The binder covers a patch of a bacterial DUF503 domain-containing protein where the face of a β-sheet meets a helix and the loop that follows it. The sheet offers hydrophobic side chains and small polar ones, while the helix presents positive charges. All structures and binding outcomes here come from computational prediction rather than measurement.

Target sequence: MLIGLCKVYLFLPNSHSLKDKRGIMRSYINLLRKKYNISVSEIDQKNIWKNSTVGIASISDDRKVIDRIMAKIILDT

Starting design, an 82-residue minibinder: SPEIDALEDRLQELLRRMEDFVERRPPTEELRAFARFFRRNIRDIRRQLRRVGETPANREDYEYLEQALDQARKVLAEAENQ

Folding the sequences together gives this model.
């Protein structure tokens, strides 16, 4: 069993409130979950609505699969 | 609400299943990292579940949390098949 872990730091130029951030982040996380078999956690900074950090874990017995998923996630961001 | 209670039950069952999976395997850094990340994901889902329970929830909120739990289940299933 191999595990790939990464953090994605997001700037949210269209977020103008914490309510906006919540909607944007749910949409983004939902897209990732639909495309990839990954675990996604928001590492939340509750009072900052222009930025977010997402933790991602991918599990495989093949490092190439993990590396491809991580590269695609970065491109989709 | 019955929907919130059902999601909480699924979350607890999934966490128990993950802990059992970890217990039955030789301890490695990869397994420990997986367990830590999985627990964090579950904690995040539970936090959101409590927030929905404190306010009038709509169907979209339930569907999002249901999808989050189903994805966690699929990730665990992949790990179990290794």
């Amino acid at each position: 069993m191999l595990i790939g872990l990464c953090k994605v730091y997001l700037f949210l130029p269209n977020s103008h409130s914490l309510k906006d951030k919540r909607g944007i982040m749910r949409s983004y996380i939902n897209l990732l979950r639909k495309k990839y078999n990954i675990s996604v956690s928001e590492i939340d900074q509750k009072n900052i609505w222009k930025n977010s950090t997402v933790g991602i874990a991918s599990i495989s017995d093949d490092r190439k699969v993990i590396d491809r998923i991580m590269a695609k996630i970065i491109l989709d961001t | 609400s019955p929907e919130i209670d059902a999601l909480e039950d699924r979350l607890q069952e999934l966490l128990r299943r993950m802990e059992d999976f970890v217990e039955r395997r030789p301890p490695t850094e990869e397994l420990r990292a997986f367990a830590r990340f999985f627990r964090r994901n579950i904690r995040d889902i539970r936090r959101q579940l409590r927030r929905v329970g404190e306010t009038p929830a709509n169907r979209e909120d339930y569907e999002y949390l249901e999808q989050a739990l189903d994805q966690a289940r699929k990730v665990l299933a992949e790990a179990e098949n290794q």

At the outset, the binder's second helix lies across the sheet, and its third runs from the target's helix toward the sheet. Each mutant is made from the best design so far, called the reference, and compared with it.

## Mutant 1

What does E30G/N41Y/Q71N do to the starting design? Predicted affinity is far lower, and the reference stays. In the reference, binder Glu30 rests on target Ile3, binder Asn41 hydrogen-bonds to target Ser39 and Ser41, and binder Gln71 engages target Arg33 and Asn37. The mutant cannot be placed reliably. Removing one side chain, enlarging another and shortening a third could each be responsible.

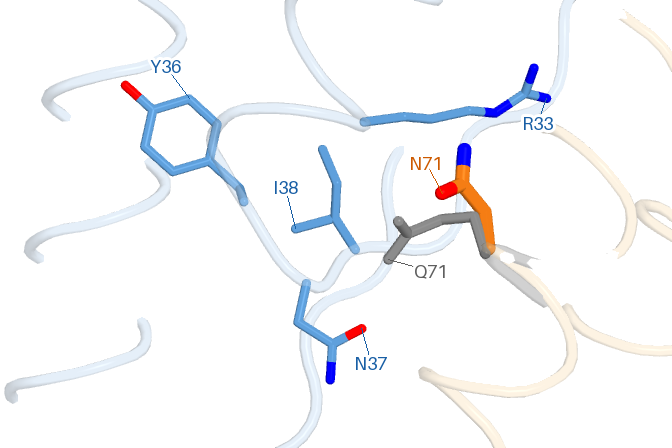
Q71N, laid onto the reference pose near target Arg33, Asn37 and Ile38, with the old side chain gray, the new one orange and target residues blue. Throughout, dashed lines are the polar contacts of just the one model drawn; some don't hold up in repeat predictions, and the text doesn't count them.

## Mutant 2

How does F34A/F37I/R40N, all in the second helix, fare? It is predicted to bind better and becomes the reference. Binder Ala34 gives up the phenylalanine's contact with target Ile59, and binder Asn40 only grazes target Ser41, where arginine packed. Binder Ile37 keeps target Ser39, Gly55 and Ile56, trading Leu5 and Ala57 for Val40.

Binder Phe21 and Arg25 now reach target Met1, although hydrogen bonds to target Ser39, Asn30 and Asn37 disappear. Smaller side chains may let the helix settle better on the sheet, but no single mutation can take the credit.

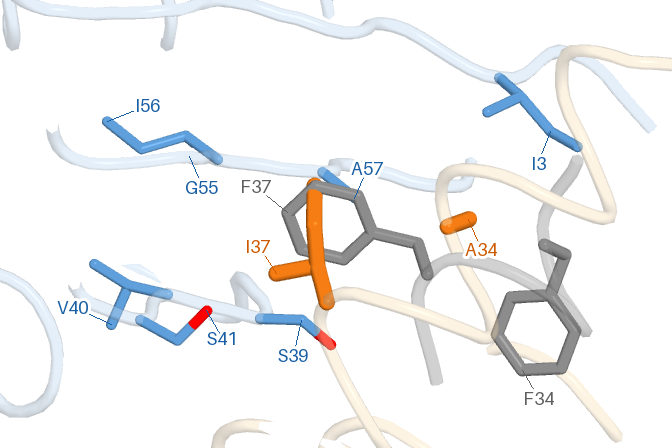
F37I and F34A with target Ile3, Ser39, Val40, Gly55, Ile56 and Ala57.

## Mutant 3

What follows from Q71W in the third helix? The modelled interface deteriorates sharply. Binder Gln71 lies against target Arg33 and hydrogen-bonds to the backbone of target Tyr36 and Ile38. With tryptophan, no dependable binding arrangement emerges, perhaps because a rigid ring cannot reproduce the fit of a slender amide.

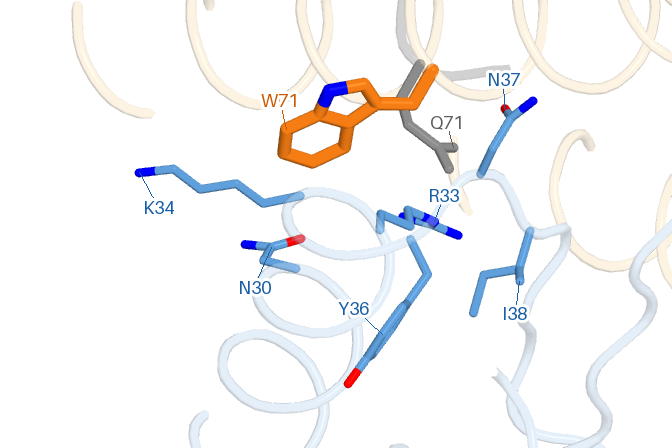
Q71W beside target Arg33, Tyr36, Asn37 and Ile38.

## Mutant 4

And Q71T, a small polar residue at the same position? Predicted affinity is much lower, again without a trustworthy pose. Threonine can form hydrogen bonds but is probably too short to reach the target backbone. Together with the tryptophan result, this suggests that both glutamine's length and its amide matter, so it stays.

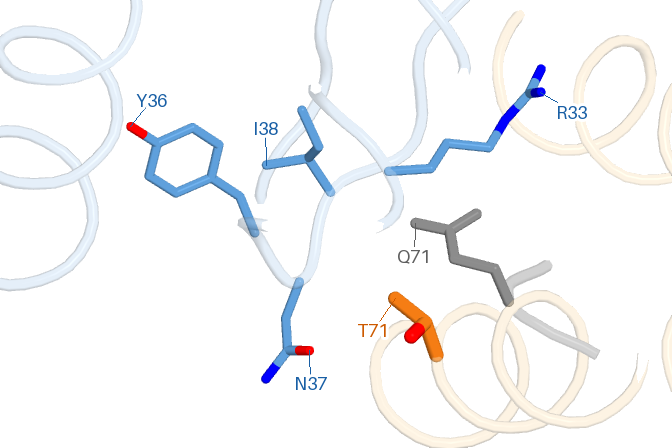
Q71T beside target Arg33, Tyr36, Asn37 and Ile38.

## Mutant 5

What is the effect of Y64F, which removes a hydroxyl from the third helix? The mutant is predicted to bind far worse and is dropped. Binder Tyr64 packs against target Arg26 and Asn30 and hydrogen-bonds to target Arg33, whereas phenylalanine retains only Asn30. A new contact between binder Gln82 and target Met1 does not compensate. A purely nonpolar ring seems poorly suited to this charged helix.

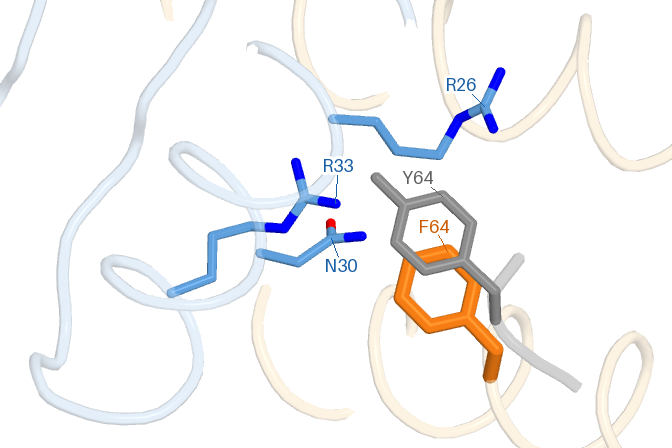
Y64F facing target Arg26, Asn30 and Arg33.

## Mutant 6

How does E30H in the second helix compare? Predicted affinity is lower, so glutamate is kept. Both side chains lie against target Ile3 and Leu5, and binder Gln82 gains a contact with target Met1. These contacts do not explain the decline.

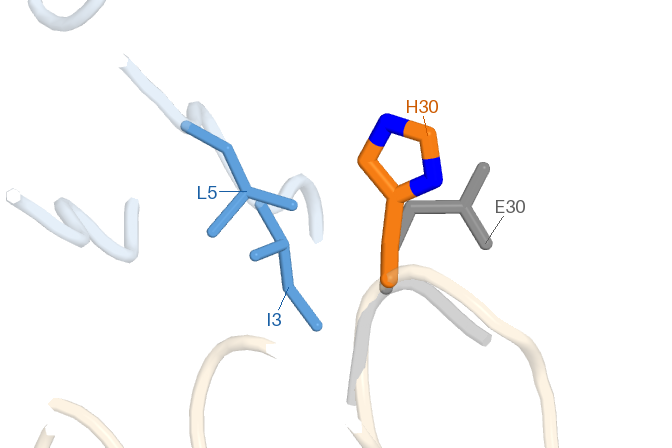
E30H over target Ile3 and Leu5.

## Mutant 7

What happens with I37D/V75A/A79V? The modelled interface deteriorates severely, leaving the reference unchanged. There, binder Ile37 sits on the sheet, binder Val75 against target Asn37 and Ile38, and binder Ala79 against target Ile59. The mutant has no convincing pose. Burying aspartate's charge is a plausible cost, but shrinking position 75 and enlarging position 79 could also contribute.

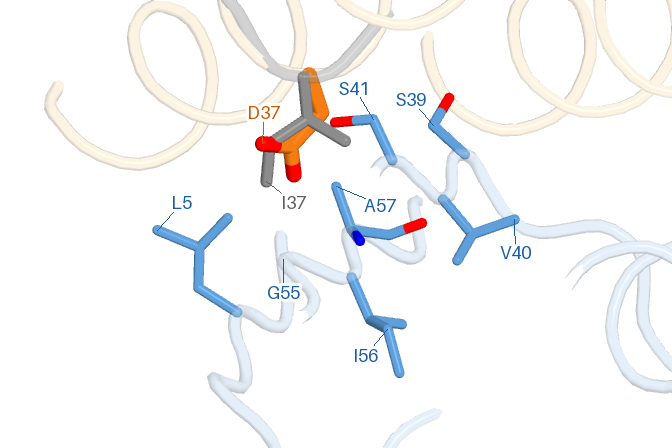
I37D, laid onto the reference pose over target Ser39, Val40, Gly55 and Ile56.

## Mutant 8

Does Q67K in the third helix change anything? It is predicted to bind worse and is set aside. Binder Gln67 only brushes target Lys34, and the new lysine has no lasting contact. A positive charge may be unwelcome near an already positive helix, though that is an inference.

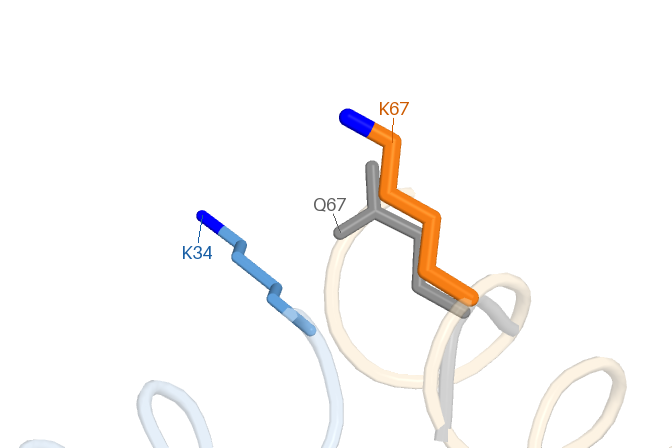
Q67K near target Lys34.

## Mutant 9

What comes of E30K/A34I/V75I? Predicted affinity is far lower, and none of the mutations is kept. Binder Lys30 holds target Ile3 but loses Leu5, while binder Ile34 packs against both, where alanine made only light contact. Binder Ile75 loses valine's backbone hydrogen bond to target Asn37 and lies against target Ile38, Ser39 and Ile59.

The whole binder shifts, gaining a salt bridge from its Asp44 to target Arg33, but its Phe21 and Arg25 leave target Met1. Added bulk may displace it, although the charge reversal cannot be excluded.

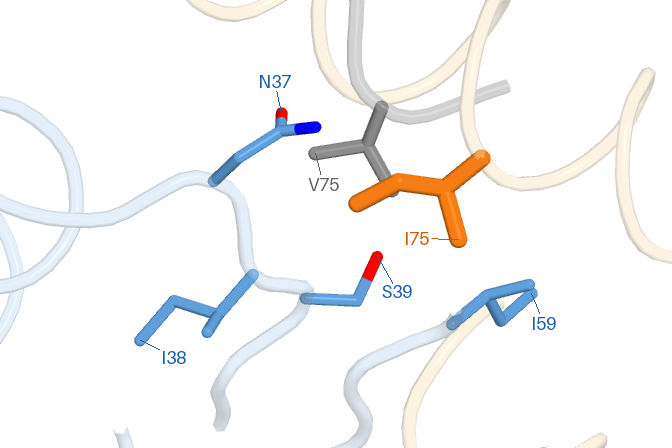
V75I with target Asn37, Ile38, Ser39 and Ile59.

## Mutant 10

How does R25E/I37Y/E78D turn out? It is predicted to bind much worse, so the reference stands. In the reference, binder Arg25 rests on target Met1, binder Ile37 covers the sheet, and binder Glu78 grazes target Asn37. No reliable pose is found for the mutant. Tyrosine may fit poorly at position 37, but phenylalanine was accommodated there at the start, and the other mutations may share the blame.

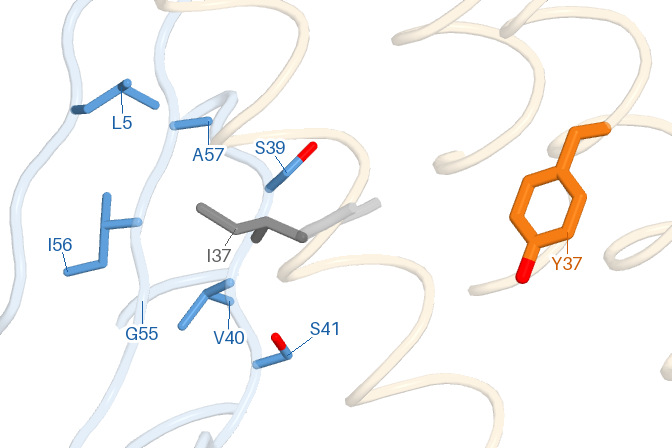
I37Y, laid onto the reference pose over target Ser39, Val40, Gly55 and Ile56.

## Mutant 11

What does A33E do in the second helix? The modelled interface improves, and this mutant becomes the reference. Binder Glu33 packs against target Leu5, just as alanine did, so the contacts leave the gain unexplained. Its longer side chain might cover the leucine more fully, or its charge might suit nearby target Lys7, but no salt bridge is seen.

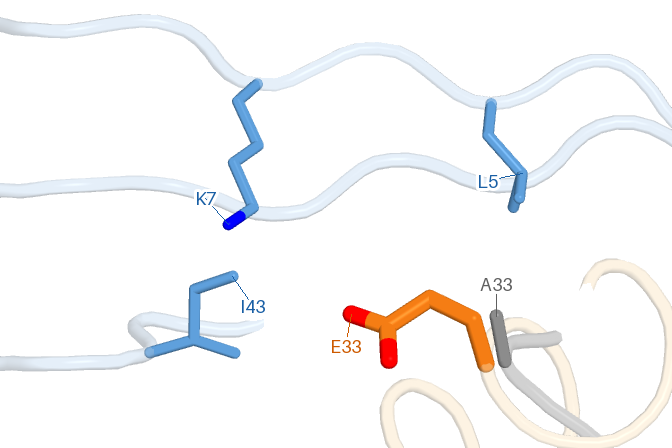
A33E with target Leu5, Lys7 and Ile43.

## Mutant 12

Where does R25A/N41H/Y64W leave the design? Predicted affinity is about the same, and the reference is retained. Binder Ala25 keeps little of arginine's contact with target Met1. Binder Trp64 merely skims target Asn30, giving up tyrosine's hold on target Arg26 and Arg33, and the salt bridge from binder Asp61 to Arg26 goes too.

Binder His41, however, preserves asparagine's hydrogen bond to target Arg33, packs against it and bonds to the backbone of target Val40. Binder Asp44 and Gln71 also gain bonds to target Arg33, and binder Arg36 to target Ile43. These gains may offset the losses, so tryptophan is not shown to be harmless alone.

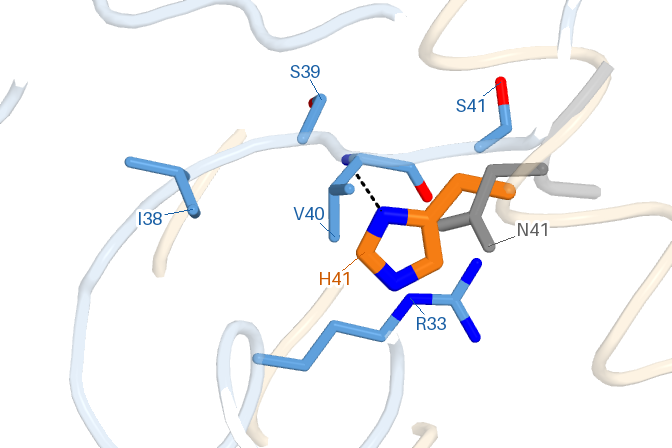
N41H among target Arg33, Ile38, Ser39, Val40 and Ser41.

## Mutant 13

What about Q82M at the binder's C-terminus? Predicted affinity is higher, making this the new reference. Binder Gln82 touched target Ser60 and hydrogen-bonded to the backbone of target Asp61. Methionine gives up that bond, keeps Ser60 and adds target Ile59, while binder Glu78 gains a hydrogen bond to target Asn37. Covering the hydrophobic isoleucine is probably worth more than a hydrogen bond at the chain's end.

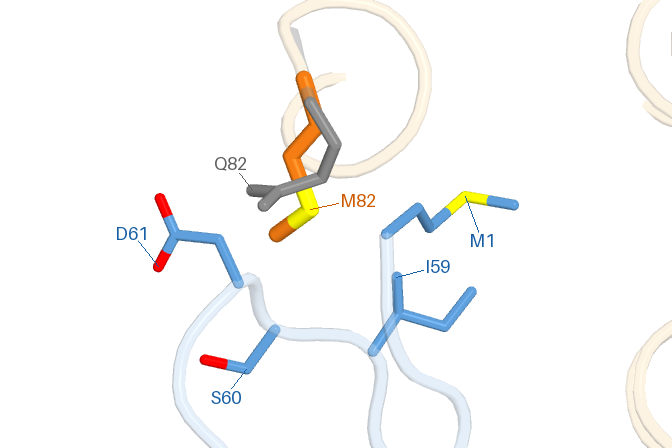
Q82M with target Met1, Ile59, Ser60 and Asp61.

## Mutant 14

How does Y64E perform? The modelled interface deteriorates, and tyrosine stays. Binder Glu64 forms a salt bridge with target Arg26 and a hydrogen bond with target Asn30, but loses tyrosine's packing and its bond to target Arg33. Binder Asp61 loses its own bridge to Arg26, and binder Arg51 comes close to that like charge. The new bridge thus appears only to replace an existing one.

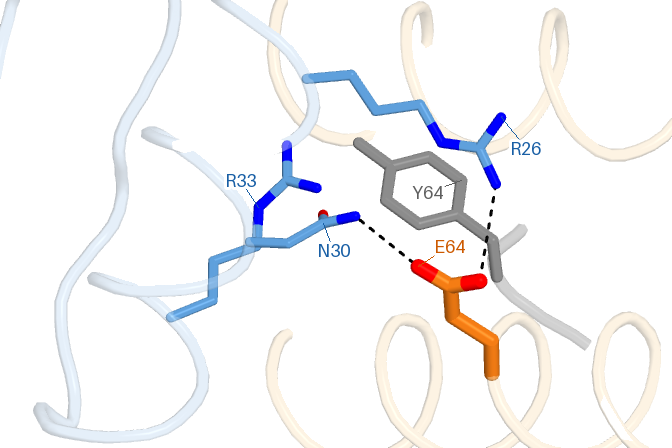
Y64E facing target Arg26, Asn30 and Arg33.

## Mutant 15

What results from A79R, near the end of the third helix? The mutant is predicted to bind far worse and is discarded. Binder Ala79 fits against target Ile59, and with arginine the binder finds no credible placement. A long, charged side chain probably cannot fit this close, hydrophobic contact.

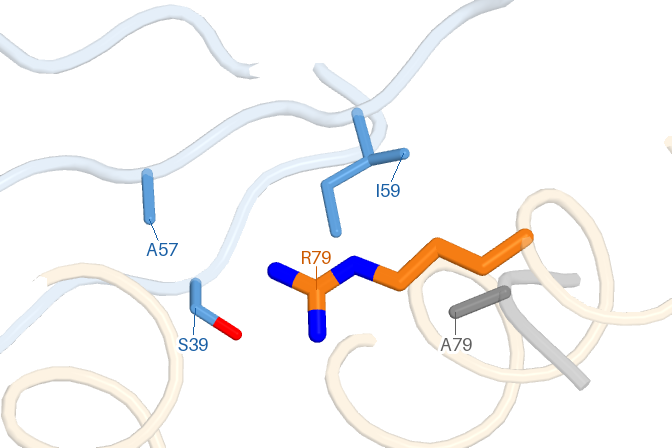
A79R beside target Ser39, Ala57 and Ile59.

## Mutant 16

What does D61A do in the third helix? Predicted affinity is much lower, so aspartate remains. Alanine makes no persistent contact in place of the salt bridge to target Arg26. Binder Tyr64 also leaves Arg26, though it gains a hydrogen bond to target Asn30, and binder Arg36 reaches target Ile43. Aspartate may hold the arginine in place for tyrosine. Mutant 12 loses this bridge without a net penalty, perhaps because its other gains compensate.

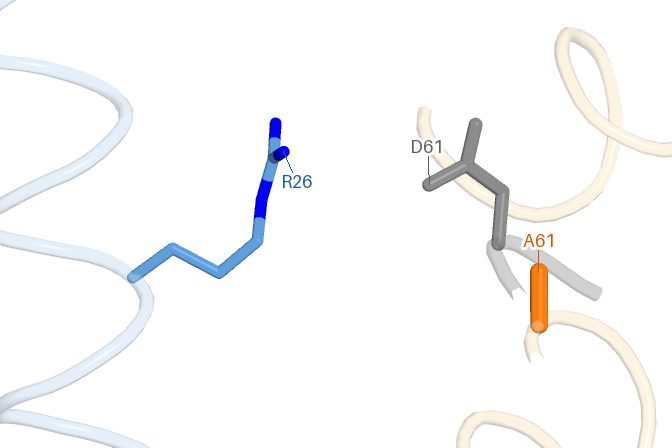
D61A opposite target Arg26.

## What this target favors

The best design is mutant 13, which carries A33E/F34A/F37I/R40N/Q82M. It is predicted to bind far better than the start, with a confidently modelled interface.

Final sequence: SPEIDALEDRLQELLRRMEDFVERRPPTEELREAARIFRNNIRDIRRQLRRVGETPANREDYEYLEQALDQARKVLAEAENM

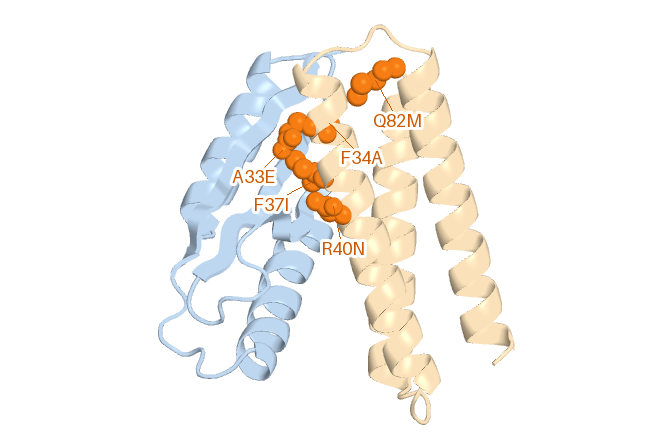
The final complex, with the target pale blue, the binder pale orange and side chains that differ from the start as orange spheres.

Along the target's helix and loop, the predictions favor precisely matched polar groups on the binder: Asp61 for target Arg26, Tyr64 across target Arg26, Asn30 and Arg33, and Gln71 reaching the backbone of target Tyr36 and Ile38.

Over the sheet, they favor compact hydrophobic side chains, with binder Ile37 alongside Ala34 and Asn40, a combination supported only as a group. Binder Glu30 and Glu33 suit the area around target Leu5. Binder Val75 lies against the target's loop, while a small Ala79 and a flexible, hydrophobic Met82 cover target Ile59.

The predictions argue against replacing binder Gln71, removing the hydroxyl of Tyr64 or the charge of Asp61, and placing positive charge at binder positions 67 or 79. Charge at position 37 and extra bulk at 34 and 75 also look unfavorable, though that evidence comes only from combined mutations.